Side-chain swaps in a minibinder against a virion structural protein

The starting design was a helical minibinder of 64 residues that had no well-defined position on its target, a virion structural protein. All structures and changes in binding described here came from calculation, and none was checked by experiment.

Target sequence: MADTVSTQTITDVAGSKTVMKFTNKSDGTGESLVEKMTSANLNHLSTSTKIARVIYSVNTTDPKGSVEILFEGTTNATALFLSGQGTIDLQTPAIQIANNAGTPTGDILFSTHNFVNGDSYSIILEVR

Starting design: QSPVEIFLKTFRNQRGNIPFLKQQFENAERLLKDPENRKEFFEILKKDPELARLFIKVAREALQ

Predicted complex (target, then binder):
């Protein structure tokens, strides 16, 4: 069995931004390094794009439950640790989350940690 | 793969981005409510003084 996941592209404009929404309803399987944003399939995702805004709700029974967001490369780089609900909003390019992956592809991965049956997430991710 | 290890990876990877790290302090507060997480957190910082100094710097700036 596998978690029930969804992906929705909200905005994808070259030179501007990509905004996508991701959901998960877990059966306890979880997700491990699952490619969620693929630069080959998107107009504004590259090795130079940065994470600018995240709106998230991570709902887990275990207080250790979390979602890890990573930049993909020869060496993946953890960009974010998300637990609970909130917003990360990085208004200027200088403070946005840069891609520090080794030999980066520009792609973005999710992993869940300590998810059990009935846990869920809803994450809106904006890259600029 | 513990939650504490993942959280501290974001600090190491983004150590020059103090404004972002300040926003991560709510995650630290949630994590450190769990005694097992607190124990692991301090054990890691004992072994990595530069990370400990970064965390203290960010904490002081977040409380200003």
């Amino acid at each position: 069995m596998a978690d029930t996941v969804s992906t929705q592209t909200i905005t994808d404009v070259a030179g501007s931004k990509t905004v996508m929404k991701f959901t998960n309803k877990s059966d306890g399987t979880g997700e491990s390094l699952v490619e969620k944003m693929t630069s080959a399939n998107l107009n504004h995702l590259s090795t130079s794009t940065k994470i600018a805004r995240v709106i998230y709700s991570v709902n887990t029974t275990d207080p250790k439950g979390s979602v890890e967001i990573l930049f993909e490369g020869t060496t993946n780089a953890t960009a974010l640790f998300l637990s609970g609900q909130g917003t990360i909003d990085l208004q200027t390019p200088a403070i946005q989350i840069a891609n520090n992956a080794g030999t980066p592809t520009g792609d973005i991965l999710f992993s869940t940690h300590n998810f059990v049956n009935g846990d869920s997430y809803s994450i809106i991710l904006e890259v600029r | 793969q513990s939650p504490v290890e993942i959280f501290l990876k974001t600090f190491r990877n983004q150590r020059g981005n103090i404004p972002f790290l300040k926003q991560q302090f709510e995650n630290a507060e949630r994590l450190l409510k769990d005694p097992e997480n607190r124990k692991e957190f301090f054990e890691i910082l004992k072994k990595d003084p530069e990370l400990a100094r970064l965390f203290i710097k960010v904490a002081r700036e977040a409380l200003q």

Each variant was compared with the parent sequence, meaning the best design up to that point. The swap K9R, in the binder's first helix, was predicted to be deleterious. It kept the positive charge, and neither version docked reliably, so no contact explained the difference.

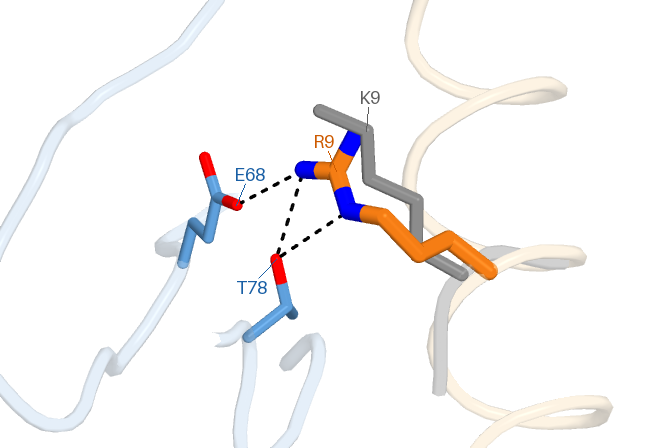
K9R near target Glu68 and Thr78, with the old side chain gray, the new one orange and target residues blue. Each close-up shows one of several predicted models, with close polar atoms joined by dashes; some don't hold up in repeat predictions, and the text doesn't count them.

I6T, in the same helix, was disfavored by the calculation. A hydrophobic side chain became smaller and more polar, but the binder's placement remained too uncertain to suggest a cause.

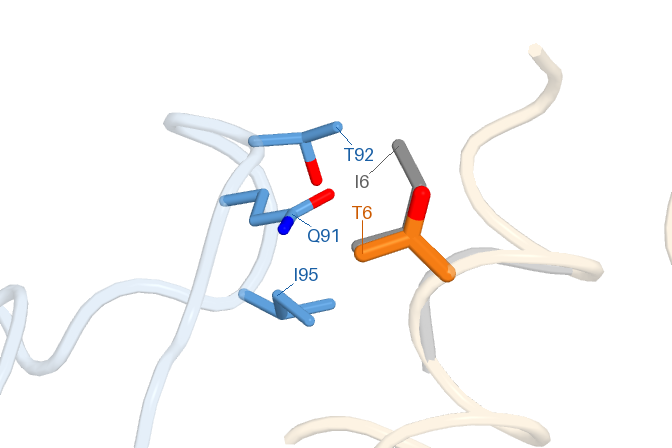
I6T near target Gln91, Thr92 and Ile95, with the old binder laid onto the new pose.

With N17S in a loop and F20R in the second helix, predicted binding was weaker. This variant also lacked a settled pose, and the two effects could not be separated.

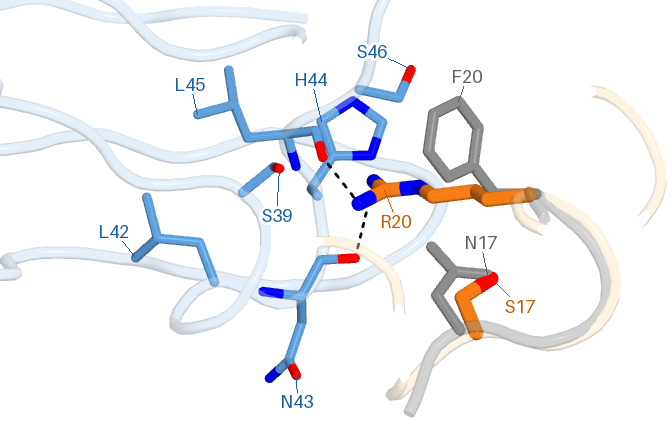
N17S and F20R near target Ser39 and Leu42 to Ser46, with the old binder laid onto the new pose.

F7Y, in the first helix, was expected to enhance affinity greatly. The binder now adopted a defined pose, with Tyr7 against Phe81 on a target strand. Aromatic rings pack well together, although this did not explain why an added hydroxyl mattered so much. The variant became the parent sequence.

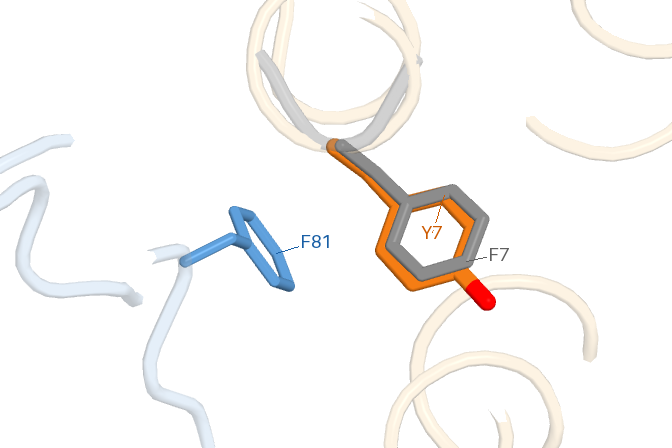
F7Y beside target Phe81.

N17Y sharply decreased predicted affinity. Binder Asn17 had hydrogen-bonded to the backbone of target Ile95 and Gln96 while resting on Ile95. With tyrosine there, docking became uncertain, perhaps because the long ring could not reproduce the bonds of a compact amide.

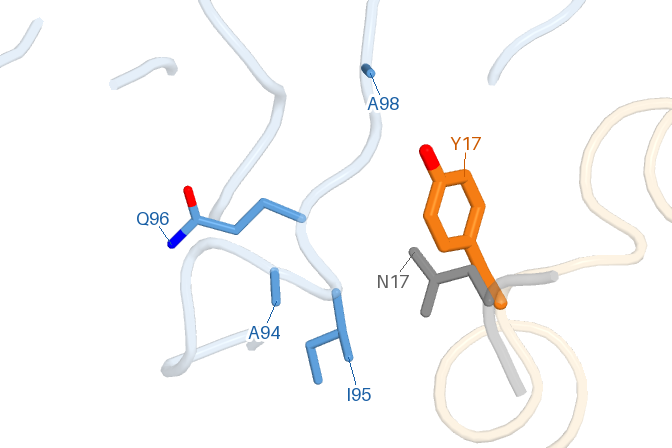
N17Y with target Ala94, Ile95, Gln96 and Ala98.

L31W, in the second helix, was predicted to be deleterious. Tryptophan packed against target Phe81, which leucine had only grazed, but binder Gln24 and Asn27 lost their hydrogen bonds to the Phe81 backbone, and Gln24 also lost its packing there. The bulkier side chain may have displaced its own helix.

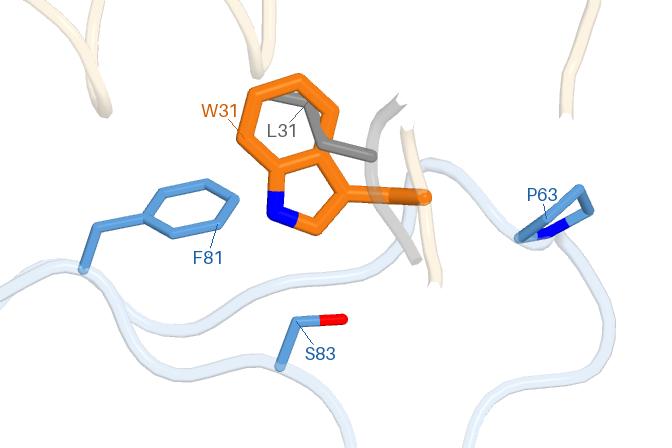
L31W with target Pro63, Phe81 and Ser83.

The loop swap Q14Y was favored by the calculation. Like glutamine, tyrosine touched target Ile97 and hydrogen-bonded to the Ala98 backbone, but it also packed against Ala79, Ala98 and Asn100. Elsewhere, binder Asn27 gained a hydrogen bond to target Tyr56, while binder Gln24 and Asn37 lost contact with target Phe81 and Lys64, respectively. The ring's broader coverage of a largely nonpolar patch probably outweighed those losses, and Q14Y was carried forward.

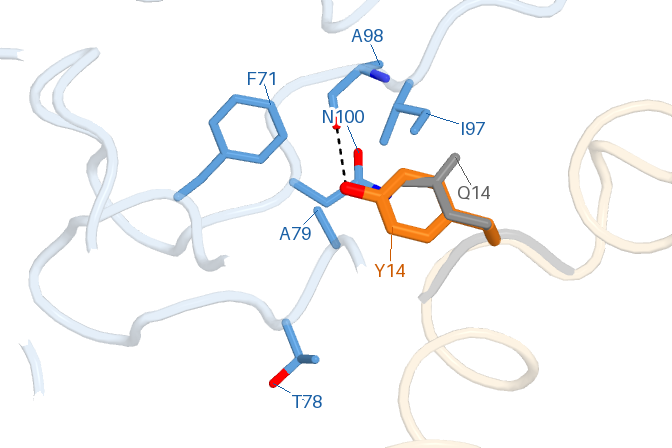
Q14Y among target Phe71, Thr78, Ala79, Ile97, Ala98 and Asn100.

Together, Q23M and N27Q in the second helix were predicted to be neutral. Met23 kept the packing on target Ile88 and added Leu90, but gave up the hydrogen bond to the Asp89 backbone. Binder Gln27 still bonded to target Tyr56, and binder Phe20 moved off target Ile88. Gains and losses may have cancelled, and neither swap was kept.

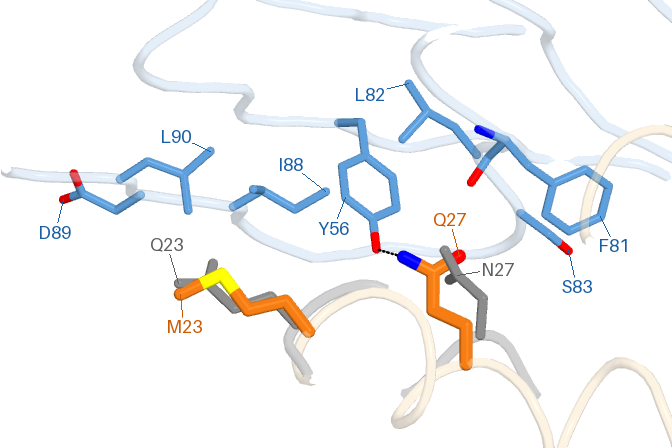
Q23M and N27Q with target Tyr56, Phe81 to Ser83 and Ile88 to Leu90.

The reversion Y7F left predicted affinity essentially unchanged. Either ring packed against target Phe81, and binder Arg30 picked up a hydrogen bond to the target's Ser83 backbone. The hydroxyl thus appeared dispensable in this background, leaving the earlier effect of F7Y unexplained. The parent sequence retained Tyr7.

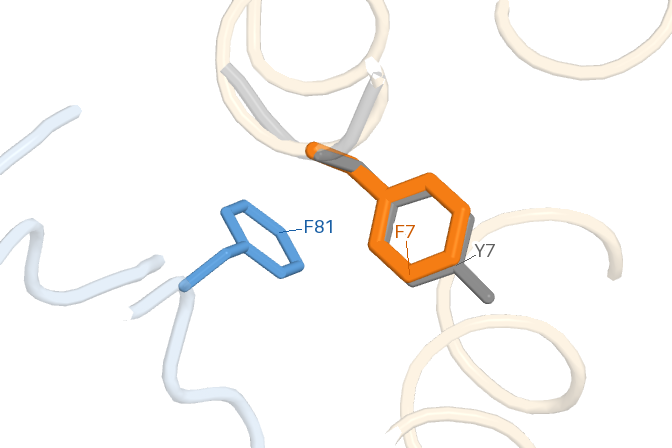
Y7F beside target Phe81.

For N17T, predicted binding was much weaker. Threonine still touched target Ile95 but lacked the asparagine's hydrogen bond to that residue's backbone. Taken with N17Y, this suggested that the site needed the reach and geometry of the amide, and that a hydroxyl was no substitute.

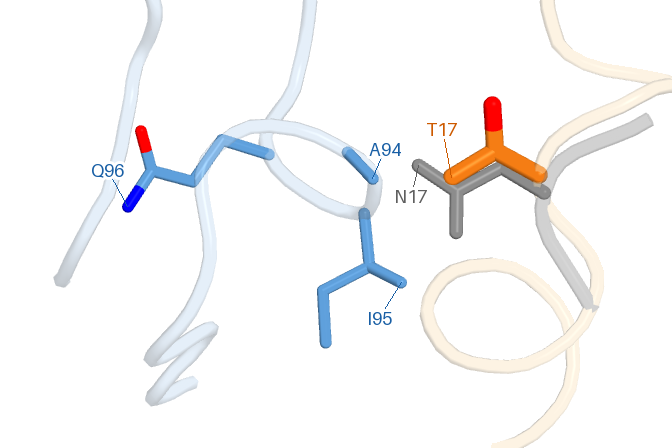
N17T with target Ala94, Ile95 and Gln96.

Q24F, in the second helix, was expected to reduce affinity. Glutamine had only brushed target Leu80, Phe81 and Ile88, whereas phenylalanine packed against Phe81, and binder Arg30 gained a bond to the target's Thr60 backbone. However, binder Thr10 lost contact with target Leu80, as did binder Gln23 with target Ile88. As with L31W, extra bulk near Phe81 seemed to disturb other contacts.

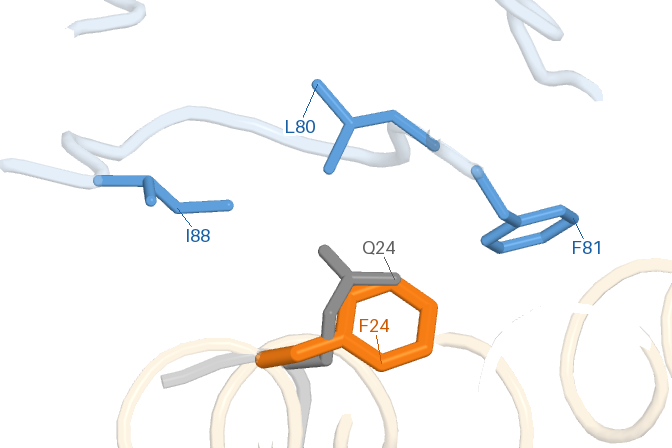
Q24F with target Leu80, Phe81 and Ile88.

I6K combined with E36H was strongly disfavored by the calculation. In the parent sequence, Ile6 had packed against target Glu68, Phe81 and His113, and Glu36 in the third helix had formed a salt bridge with target Lys64. The variant had no dependable pose. Either the charge added at a packing site or the loss of the acidic partner could have been responsible.

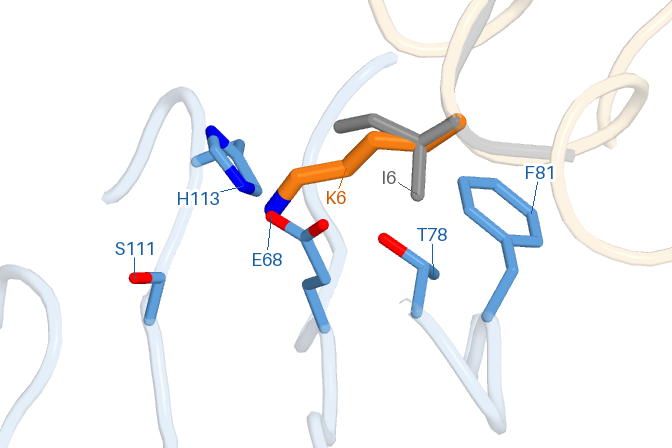
I6K near target Glu68, Thr78, Phe81, Ser111 and His113, with the variant laid onto the earlier design's pose.

Y7S was predicted to be highly deleterious. The binder no longer settled in one place, presumably because serine was too small to replace the packing on target Phe81. Since phenylalanine had been tolerated, the ring appeared to be the important part of Tyr7.

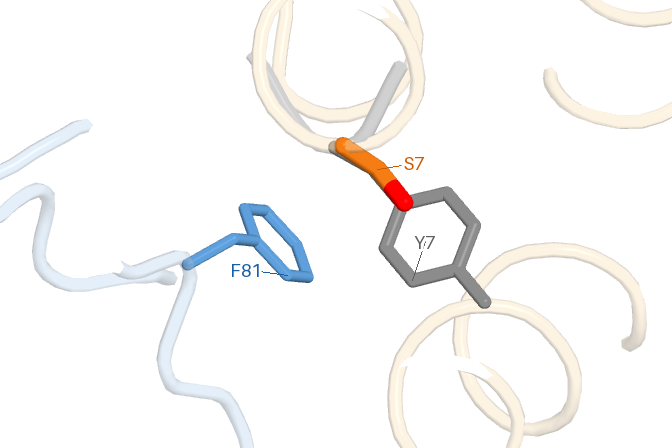
Y7S near target Phe81, with the variant laid onto the earlier design's pose.

When T10V in the first helix was paired with N27E in the second, predicted affinity increased. Valine, with a methyl in place of threonine's hydroxyl, kept the contact with target Leu80 and added Ala79. Glu27 retained the hydrogen bond to target Tyr56, bonded to both the side chain and backbone of Ser83, and packed along Phe81, Leu82 and Ser83. Binder Gln24 and Arg30 gained bonds to the target backbone at Phe81 and Ser83, respectively, while binder Phe20 left target Ile88. Nonpolar packing and a carboxylate facing two hydroxyls were both plausible contributors, but neither swap was tested alone. Both entered the parent sequence.

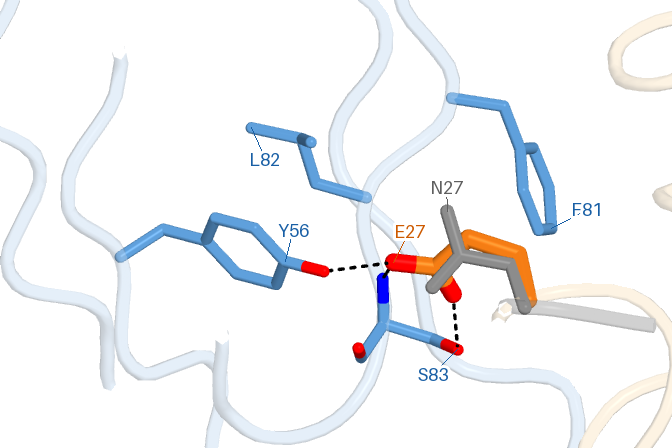
N27E with target Tyr56, Phe81, Leu82 and Ser83.

N13Q in the first helix, together with Q23E, was expected to reduce affinity substantially. Binder Asn13 had hydrogen-bonded to the target's Thr78 backbone and, through its own backbone, to Asn100, while binder Gln23 had engaged target Ile88 and Asp89. The variant docked differently, with Gln13 at target Ser39 and Ala40 and Glu23 making no lasting contact. The longer amide may have fitted poorly, or the new negative charge may have been repelled by Asp89.

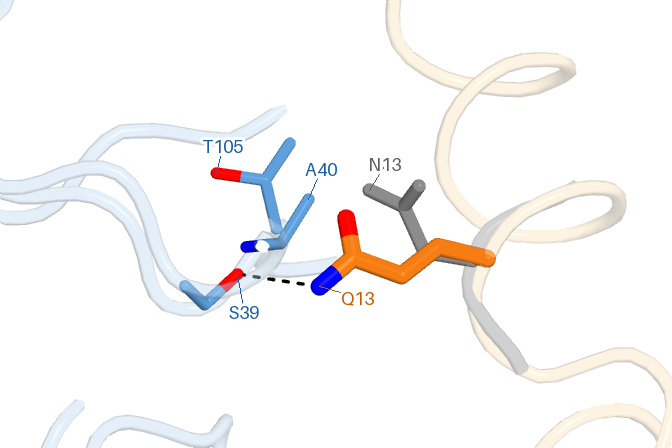
N13Q near target Ser39, Ala40 and Thr105, with the old binder laid onto the new pose.

With F20V, predicted binding was far weaker. Binder Phe20 had lain against a hydrophobic cluster of target Leu80, Leu90 and Ile97. Valine, though also nonpolar, was probably too short to span it, and the pose became uncertain.

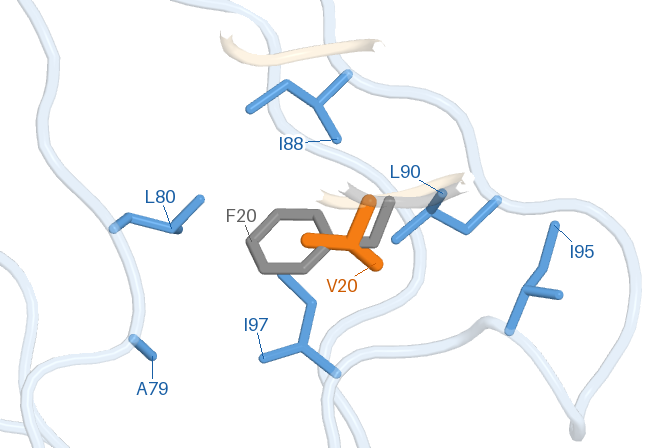
F20V near target Ala79, Leu80, Ile88, Leu90, Ile95 and Ile97, with the variant laid onto the earlier design's pose.

Q23Y was predicted to be beneficial. Tyrosine preserved glutamine's packing on target Ile88 and its hydrogen bond to the Asp89 backbone, and extended the packing to Thr87 and Leu90. Unlike methionine, it added surface while retaining the polar link, which may explain the gain. The swap was kept.

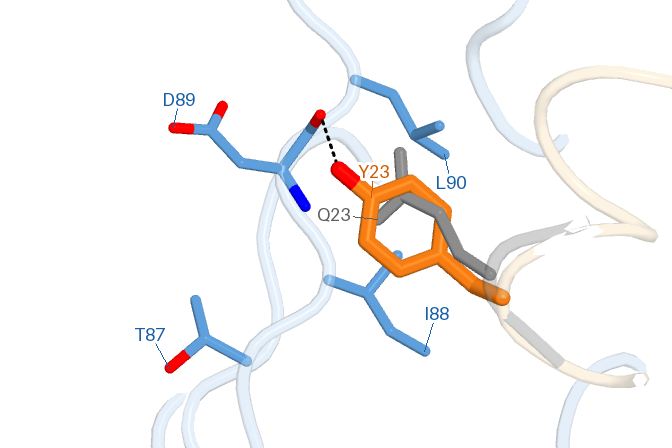
Q23Y with target Thr87, Ile88, Asp89 and Leu90.

This variant was the best overall, carrying F7Y, T10V, Q14Y, Q23Y and N27E. It had a well-defined modelled interface, and its predicted binding was much stronger than that of the starting design.

Final design: QSPVEIYLKVFRNYRGNIPFLKYQFEEAERLLKDPENRKEFFEILKKDPELARLFIKVAREALQ

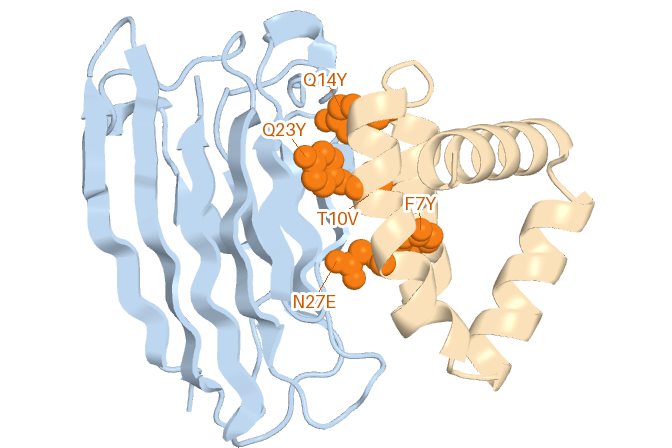
The final complex, with the target pale blue, the binder pale orange and side chains that differ from the start as orange spheres.

The predictions favored a binder that covered the target's hydrophobic strand residues and hydrogen-bonded to the nearby backbone. Packing called for an aromatic ring at binder position 7 against target Phe81, a large hydrophobe at 20 against Leu80, Leu90 and Ile97, and tyrosines at 14 and 23, which broadened contact while keeping bonds to the target backbone. Binder Asn17 was the preferred partner for the backbone around target Ile95. Evidence from paired swaps, which was less specific, supported binder Val10 with Glu27, and retaining Ile6, Asn13 and the Glu36 salt bridge to target Lys64.

The calculations argued against small side chains at binder positions 7 and 20, replacement of Asn17, and bulky aromatics at 24 or 31, where closer packing on target Phe81 came with the loss of other contacts.